# Supplementary Note: Side-Chain Substitutions in a Three-Helix Minibinder Against a YlbF Family Regulator

The target is a YlbF family regulator from Chloroflexota; the sequence shown may be one domain of it. The binder is a 63-residue minibinder. Every structure and every outcome below is computed, and nothing has been measured.

Target sequence: MPTTNVTAEISVDDLLSAVAKLDETELARFEVGYEQIWLHRRSVSDPEAMEIVDSHRLSPQQQVRLRELLFKNREDSLTAAEEQELDSYMTTMDQALEDTAAELLRLAASRQQIPQTTP

Starting binder sequence: SKIDELAARMAELFEAFKSSNPDPVFTRALAVQVFRRARILRAGASSSSVSRPLFREAEEALR

Folding the sequences together gives this model.
């Protein structure tokens, strides 16, 4: 068989055992990576729409930091500076979602080409 | 909480976007961002009832 598909065989049980050994920071990074794989398997087939979405994405480093801040928030252990940092992330995510939605609606409108009679 | 308020605003915006009747591809594209945010917020708001439905809404749109 002329296949070059050489992969390590890992069971789901092996993966779960490994994940169970991760500390909080490592687990947060795993969660980010899993999210990317999950979304990749369900990819949207429109590159222009996805470029808009991806342009507003938090970086992997920002996502890890945000998960750390959210964990500290649950444990009531944020410093005042960390509270401001979390607020900044919340504002950024809120604005990014609004901007993404507006950009997608503009793209959708441009593709439908319905004439408008505005002054 | 601020986390619950953000999740509620995200859910309202996503529902308004779906109701504005865009091509389903745009709903799926926005659902990617909502899904990413909902997963992060769910980790920080373990008992929040708002972020869990938001996660389900985005997951369903992406099927």
């Amino acid at each position: 068989m002329p296949t070059t598909n050489v992969t390590a065989e890992i069971s789901v049980d092996d993966l779960l055992s490994a994940v169970a050994k991760l500390d909080e920071t490592e687990l947060a990074r795993f969660e980010v990576g899993y999210e990317q794989i999950w979304l990749h398997r369900r990819s949207v087939s429109d590159p222009e729409a996805m470029e808009i979405v991806d342009s507003h994405r938090l970086s992997p480093q920002q996502q890890v930091r945000l998960r750390e801040l959210l964990f500290k928030n649950r444990e009531d252990s944020l410093t005042a500076a960390e509270e401001q940092e979390l607020d900044s992330y919340m504002t950024t995510m809120d604005q990014a979602l609004e901007d993404t939605a507006a950009e997608l609606l503009r793209l959708a409108a441009s593709r439908q080409q319905i004439p408008q009679t505005t002054p | 909480s601020k986390i619950d308020e953000l999740a509620a605003r995200m859910a309202e915006l996503f529902e308004a976007f779906k109701s504005s009747n865009p091509d389903p591809v745009f709903t799926r594209a926005l659902a990617v961002q909502v899904f990413r945010r909902a997963r992060i917020l769910r980790a920080g708001a373990s008992s929040s009832s708002v972020s869990r439905p938001l996660f389900r809404e985005a997951e369903e749109a992406l099927r």

## The site

The target offers a mostly helical surface. Its apolar centre is formed by L97, A101, L104, L105, L107 and A108. To one side lie M90 and M93 with the acids D87 and D94. To the other lie E35, W38, L39, M50, V53 and D54, and beyond them Q63, L66, R67, L70 and R74.

Binder helix 1 runs along the D87–L105 face. Helix 2 crosses the centre and carries most of the contacts, with L30 set among L97, T100, A101 and L104. Helix 3 touches W38 through E59 and L62. Each variant below is compared with the parent, the best design so far, which at first is the starting binder.

## M10F+A29M+E59F

With M10F+A29M+E59F, the association of this binder with the target is predicted to hold at about the parent's level, and the parent is kept. In helix 1, M10 packs against target L97; F10 adds M93 and D94. In helix 2, A29 meets L104, whereas M29 turns to A49 and M50. In helix 3, E59 gives up W38, and F59 packs against the binder's own L16, F30 and Y34 positions' neighbourhood instead. Gains and losses are mixed, which may be why the balance hardly moves.

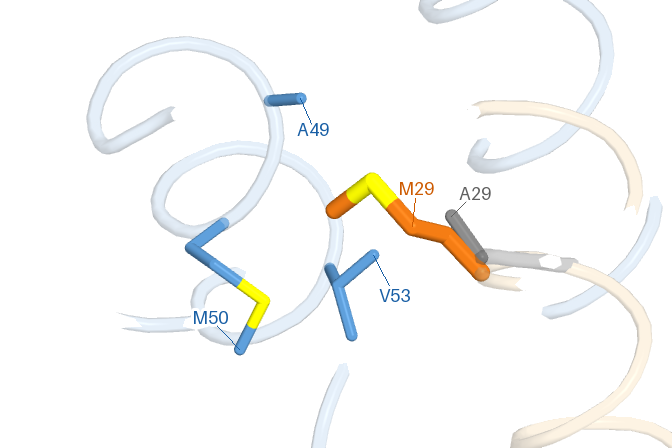
Close-up of A29M, with the old side chain in gray, the new one in orange and target residues A49, M50 and V53 in blue. Throughout, dashed lines are the polar contacts of just the one model drawn; a bond that most other predictions lack is treated as absent in the text.

## A29E+R39N

For binding to the target, A29E+R39N is predicted to be strongly detrimental, and the parent stays. Both residues are in helix 2. A29 packs on target L104, and R39 lies along E35, with the like charge of R67 nearby. The variant has no reliably predicted placement, so its new contacts cannot be described. A plausible reason is that E29 brings a negative charge to a spot where a small apolar residue sat, though R39N may share the blame.

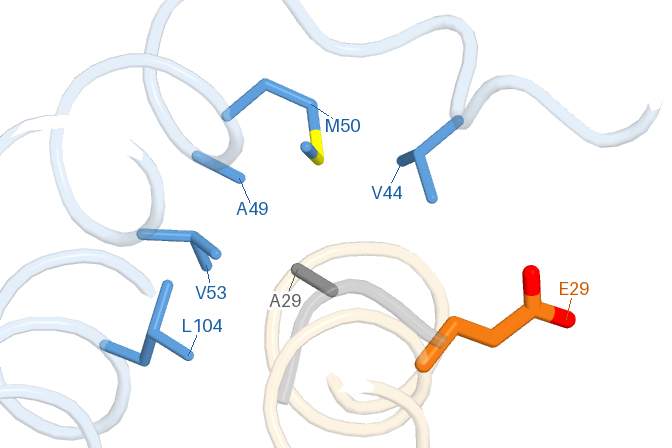
Close-up of A29E, drawn in the parent's pose, with target residues V44, A49, M50, V53 and L104.

## L30I+Q33N+R37L

Provided L30I+Q33N+R37L is present, the binder's hold on the target is expected to loosen greatly; the parent is unchanged. In helix 2 of the parent, L30 packs on target L97, T100, A101 and L104. Q33 packs on L97 and T100 and hydrogen-bonds to T100, while the R37 side chain bonds to the backbone of H56 and rests on M93. No dependable pose emerges for the variant. L30I alters shape but neither size nor polarity, and the contacts do not explain so large a drop.

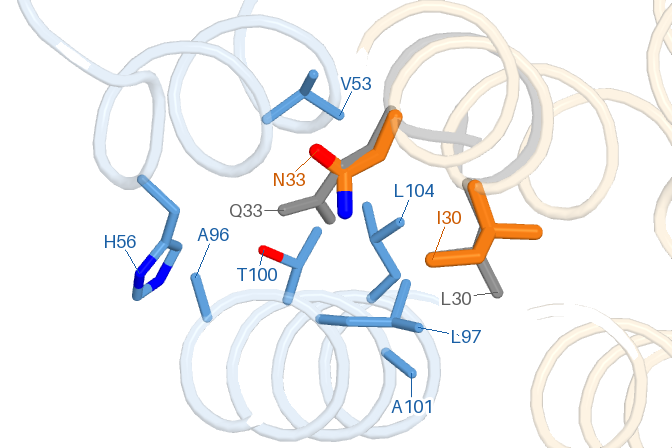
Close-up of L30I and Q33N, with target residues V53, H56, A96, L97, T100, A101 and L104.

## F17A+A29S+L30V

With F17A+A29S+L30V, the association of this binder with the target is predicted to deteriorate severely, and the parent is retained. F17, in helix 1, packs on target A101, L104 and L105. A29 and L30, in helix 2, share L104 with it, and L30 also covers L97, T100 and A101. The variant's pose is too uncertain to read. All three positions face the apolar centre, so the likely cause is that too much apolar bulk is lost at once; the share of each is unknown.

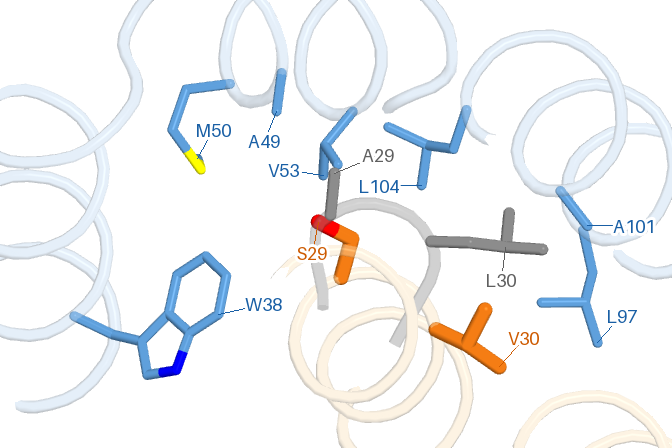
Close-up of L30V and A29S, with target residues W38, A49, M50, V53, L97, A101 and L104.

## I3V+I40G

For binding to the target, I3V+I40G is predicted to be detrimental, plainly though not drastically, and it is not carried forward. I3, in helix 1, packs on target L70; V3 keeps only a faint contact with L70 and N73. I40, in helix 2, packs on Q63 and L66, while G40 has just a slight contact with L70. Glycine has no side chain to cover this surface, which probably accounts for part of the loss.

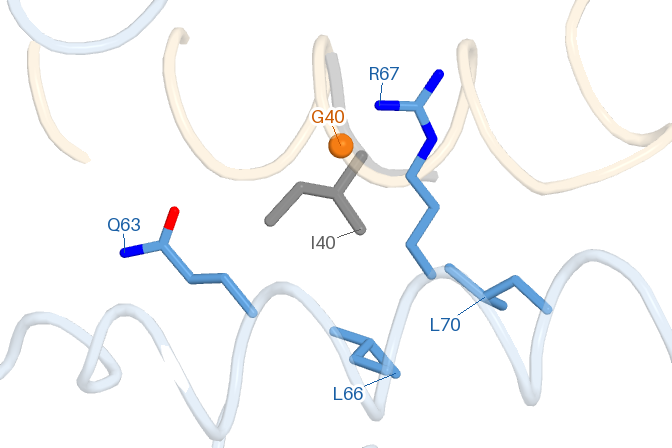
Close-up of I40G, with target residues Q63, L66, R67 and L70.

## K2A+R28F

Provided K2A+R28F is present, the binder's hold on the target is expected to loosen greatly, so the parent remains. K2, in helix 1, forms a salt bridge with target D87. R28, in helix 2, uses its side chain to hydrogen-bond to the backbone of R42. The variant cannot be placed with confidence. Neither new side chain can form the polar contact it replaces, a possible reason for the drop, but the two effects are not separated.

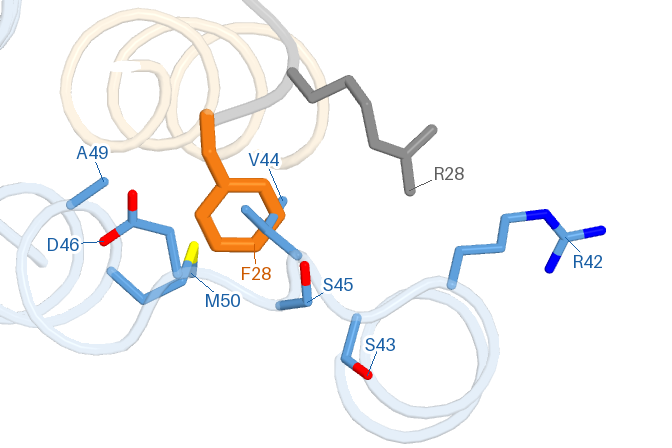
Close-up of R28F, drawn in the parent's pose, with target residues R42, S43, V44, S45, D46, A49 and M50.

## L13T+D23P

With L13T+D23P, the association of this binder with the target is predicted to improve, and both substitutions pass into the new parent. L13, in helix 1, packs on target L97, E98 and A101; the smaller T13 keeps L97 and E98. D23, in the loop before helix 2, has no steady target contact, whereas P23 packs on Q113. Elsewhere R39 gains a salt bridge with E35, K2 reaches M90 and V34 reaches L97, while L6 loses M93. The new loop and charge contacts may outweigh what is lost, but neither substitution can be credited alone.

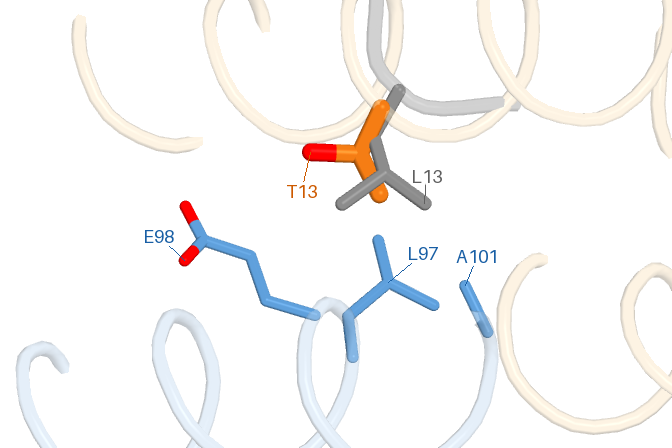
Close-up of L13T, with target residues L97, E98 and A101.

## R9V+F17T+R39H

For binding to the target, R9V+F17T+R39H is predicted to be strongly detrimental, and the parent stands. R9, in helix 1, pairs with target D94. F17 packs on A101, L104 and L105. R39, in helix 2, forms salt bridges with E31 and E35, and its side chain hydrogen-bonds to the backbone of E31. No trustworthy pose is available for the variant. Two positive side chains facing target acids are weakened or removed, a likely contributor, although F17T is changed at the same time.

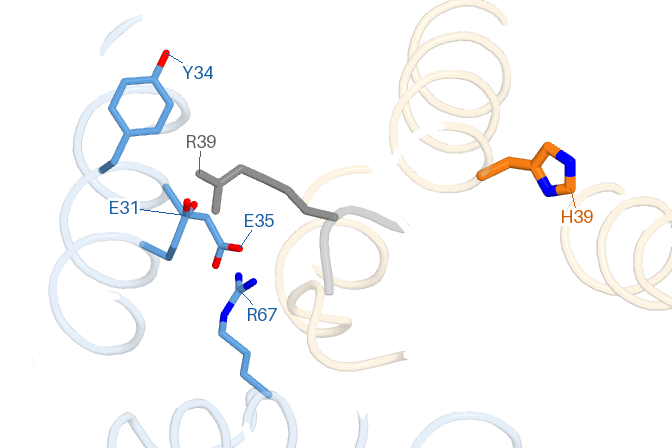
Close-up of R39H, drawn in the parent's pose, with target residues E31, Y34, E35 and R67.

## R36E+I40L

Provided R36E+I40L is present, the binder's hold on the target is expected to stay about the same, and the parent is kept. Both sit in helix 2. R36 forms salt bridges with target E35 and D54 but lies close to R57, a like charge. E36 reverses this, pairing with R57 and crowding E35. I40 packs on L66, and L40 on Q63 and R67. The target shows both charges here, so one salt bridge probably stands in for another.

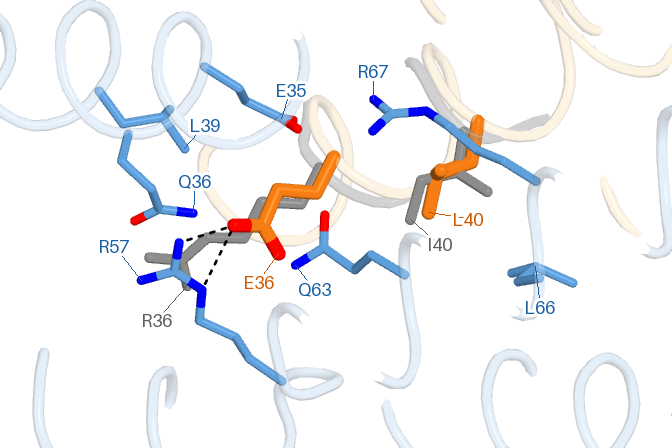
Close-up of R36E and I40L, with target residues E35, Q36, L39, R57, Q63, L66 and R67.

## F26Y+Q33S+A43E

With F26Y+Q33S+A43E, the association of this binder with the target is predicted to improve, and all three substitutions, in helix 2, enter the new parent. F26 packs on target A49, L104, L107 and A108. Y26 keeps the last three, adds Q113, and hydrogen-bonds to R111 and Q113. S33 retains only slight contact with V53 and L97, losing Q33's bond to T100. E43 gains a salt bridge with R67 and keeps the bond from its own backbone to R74. The added polar and charged contacts may more than repay the loss at 33, though the three are not tested apart.

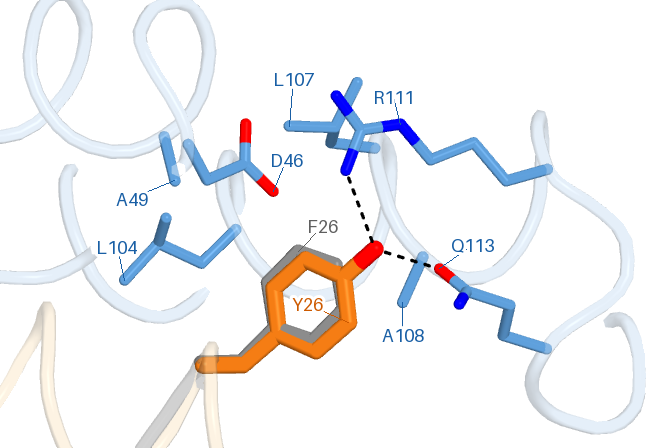
Close-up of F26Y, with target residues D46, A49, L104, L107, A108, R111 and Q113.

## I3V+F17V+S20A

For binding to the target, I3V+F17V+S20A is predicted to be neutral, and the parent does not change. All three are in helix 1. V3 touches target L70 more lightly than I3 does. V17 keeps A101 and L105 but drops L104, and A20 packs on L105, which S20 only grazes. Valine at 17 remains apolar and still covers much of its patch, which may be enough.

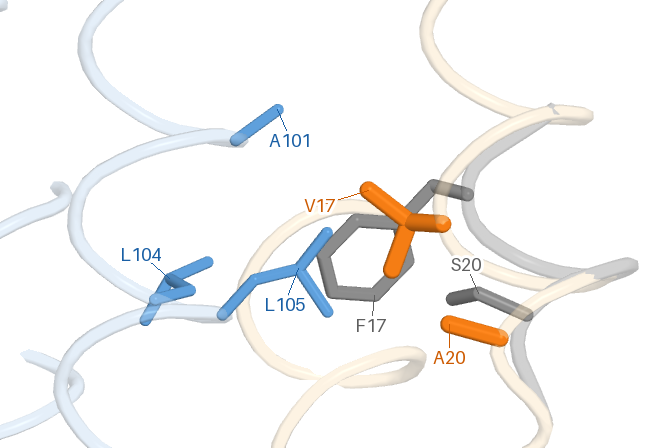
Close-up of F17V and S20A, with target residues A101, L104 and L105.

## F35Y+R36E+I40L

Provided F35Y+R36E+I40L is present, the binder's hold on the target is expected to stay level, and the parent is retained. These are helix 2 positions. Y35 keeps F35's contacts with target E35 and L39 and adds W38. R36 pairs with D54, E36 with R57. I40 packs on Q63, L66 and R67, L40 on R67 alone. R28 also loses its bond to the R42 backbone here without a predicted penalty. Each new side chain broadly resembles the old one or finds an equivalent partner, a reasonable explanation for the balance.

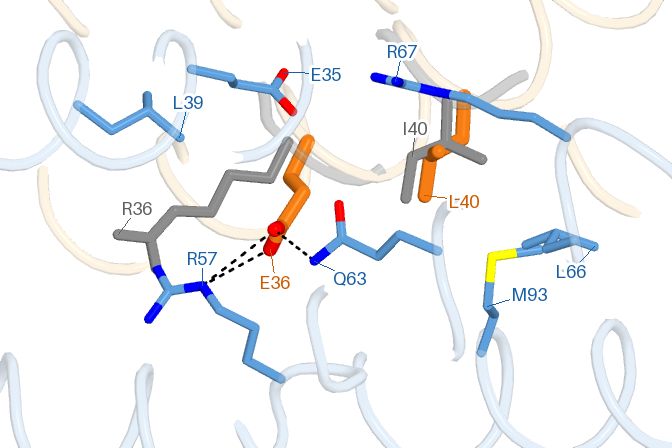
Close-up of I40L and R36E, with target residues E35, L39, R57, Q63, L66, R67 and M93.

## K2H+L30R

With K2H+L30R, the association of this binder with the target is predicted to deteriorate severely, and the parent remains. K2 pairs with target D87 and packs on M90. L30 fills the space among L97, T100, A101 and L104. The variant has no reliable pose. A charged arginine is poorly suited to that largely apolar setting, the likelier source of the loss, though K2H is not excluded.

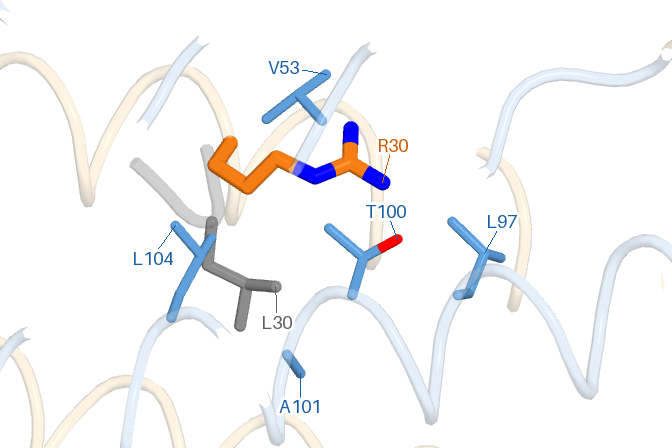
Close-up of L30R, with target residues V53, L97, T100, A101 and L104.

## F17V+F35Y

For binding to the target, F17V+F35Y is predicted to be neutral, and it is not carried forward. V17 keeps target A101 and L105 and gives up L104. Y35 holds E35 and L39 and adds W38. Both substitutions preserve the general character of the side chain, apolar at 17 and aromatic at 35, which may explain the small effect.

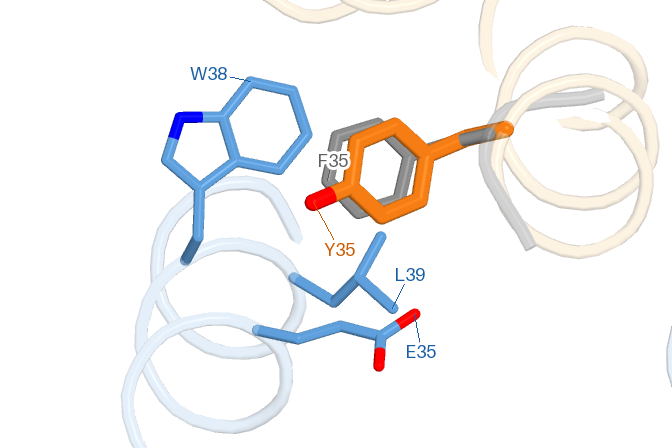
Close-up of F35Y, with target residues E35, W38 and L39.

## F35Y+R36E

Provided F35Y+R36E is present, the binder's hold on the target is expected to remain about as it was, and the parent stays. Y35 again adds target W38 to E35 and L39. R36's salt bridge with D54 gives way to E36's with R57, and E36 also packs on L39. In helix 3, E59 loses W38. As before, exchanging one charge partner for another probably keeps the balance.

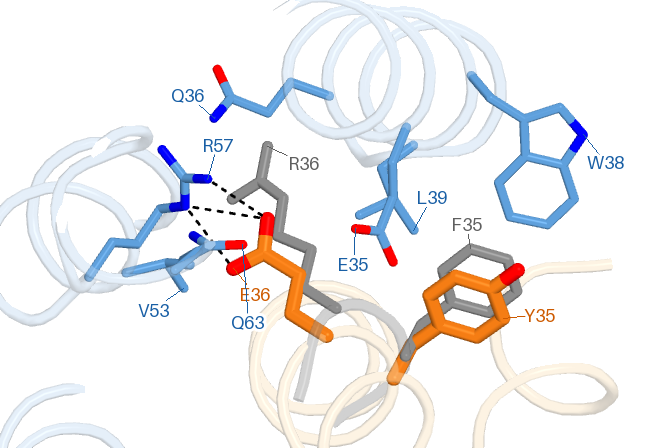
Close-up of R36E and F35Y, with target residues E35, Q36, W38, L39, V53, R57 and Q63.

## L6K+G44A+F55Y

With L6K+G44A+F55Y, the association of this binder with the target is predicted to hold, and the parent is unchanged. In helix 1, L6 packs on target M90 and D94; K6 keeps M90. At the end of helix 2, A44 packs on L70, where G44 has only slight contact. In helix 3, F55's faint contact with E35 disappears in Y55. M10 gains M93 and D94, which may offset the contact lost at 6.

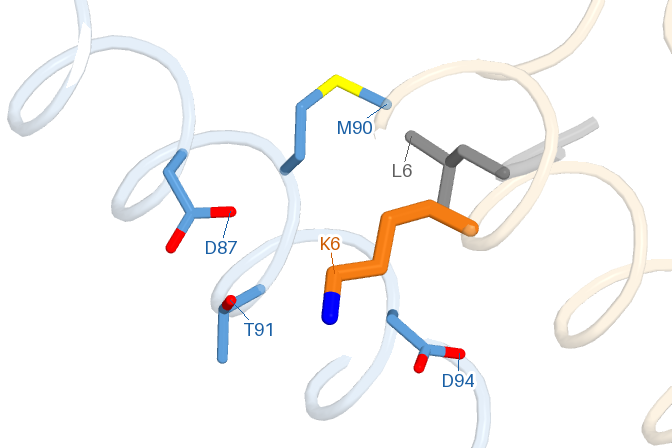
Close-up of L6K, with target residues D87, M90, T91 and D94.

## K2Q+E43Q+E59I

For binding to the target, K2Q+E43Q+E59I is predicted to be neutral, and the parent is kept. Q2 loses the salt bridge with target D87 but still packs on M90. E43 has a salt bridge with R67 and a backbone bond to R74; Q43 instead hydrogen-bonds to E31 and R67. I59 no longer meets W38. Glutamine at 43 is uncharged yet still polar, so it may make up for the lost salt bridge there.

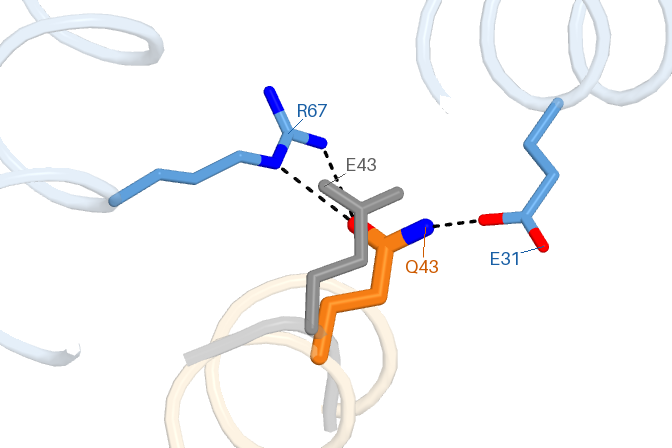
Close-up of E43Q, with target residues E31 and R67.

## I3V+F17R+R28M

Provided I3V+F17R+R28M is present, the binder's hold on the target is expected to loosen greatly, and the parent stands. I3 packs on target L70, F17 on A101, L104 and L105, and the R28 side chain bonds to the backbone of R42. The variant's pose cannot be trusted. Placing a charge at 17, against an apolar patch, is a probable cause, but R28M may also contribute.

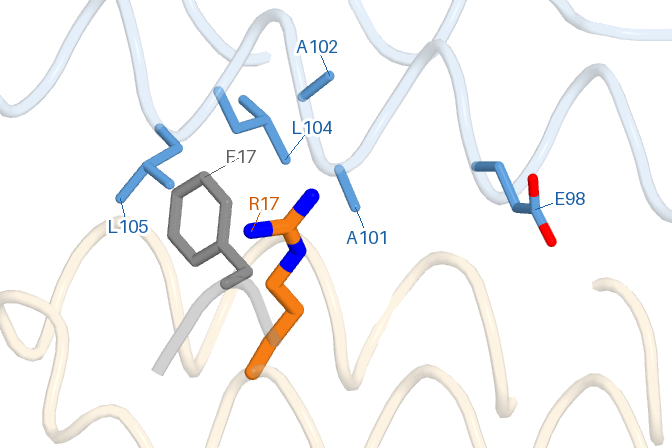
Close-up of F17R, with target residues E98, A101, A102, L104 and L105.

## The final design

The best design carries L13T, D23P, F26Y, Q33S and A43E, and is predicted to bind far better than the starting binder.

Final binder sequence: SKIDELAARMAETFEAFKSSNPPPVYTRALAVSVFRRARILREGASSSSVSRPLFREAEEALR

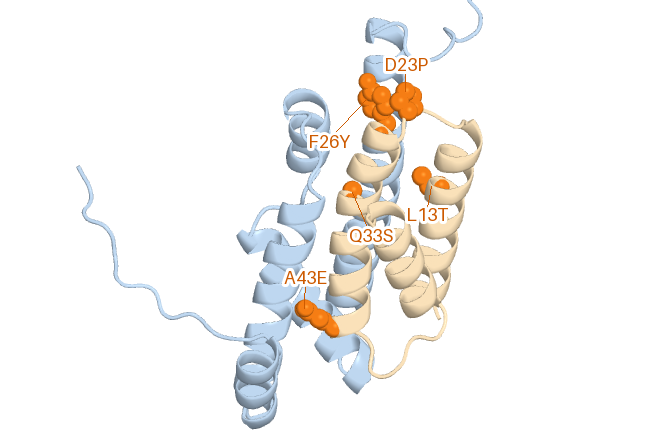
The whole complex, with the target in pale blue, the binder in pale orange and the side chains that differ from the start as orange spheres.

## What this target wants from a binder

The predictions favor an apolar core at binder positions 17, 29 and 30, facing target L97, A101, L104 and L105. Position 30 is best left as leucine: isoleucine, valine and arginine all occur in much weaker variants, though never alone. Position 17 accepts phenylalanine or valine, while alanine, threonine and arginine appear only in poor combinations. Position 29 suits alanine and tolerates methionine; serine and glutamate there coincide with large predicted losses.

Around this core, polar groups help where they find partners. Tyrosine at 26 reaches R111 and Q113 while still packing on L104, and glutamate or glutamine at 43 engages R67. Arginines at 9 and 39 suit the acids D94 and E35, and variants lacking them fare badly, always with other changes present. Arginine at 28 also looks worth keeping, with the same caution. Position 36 takes either charge, since D54 and R57 are both within reach.

Position 35 accepts phenylalanine or tyrosine, and 40 accepts isoleucine or leucine, but glycine at 40 accompanies a weaker prediction. Positions 6, 10 and 59 appear forgiving. What to avoid, on these predictions, is charge in the apolar centre, loss of several core side chains together, and removal of arginines that face target acids.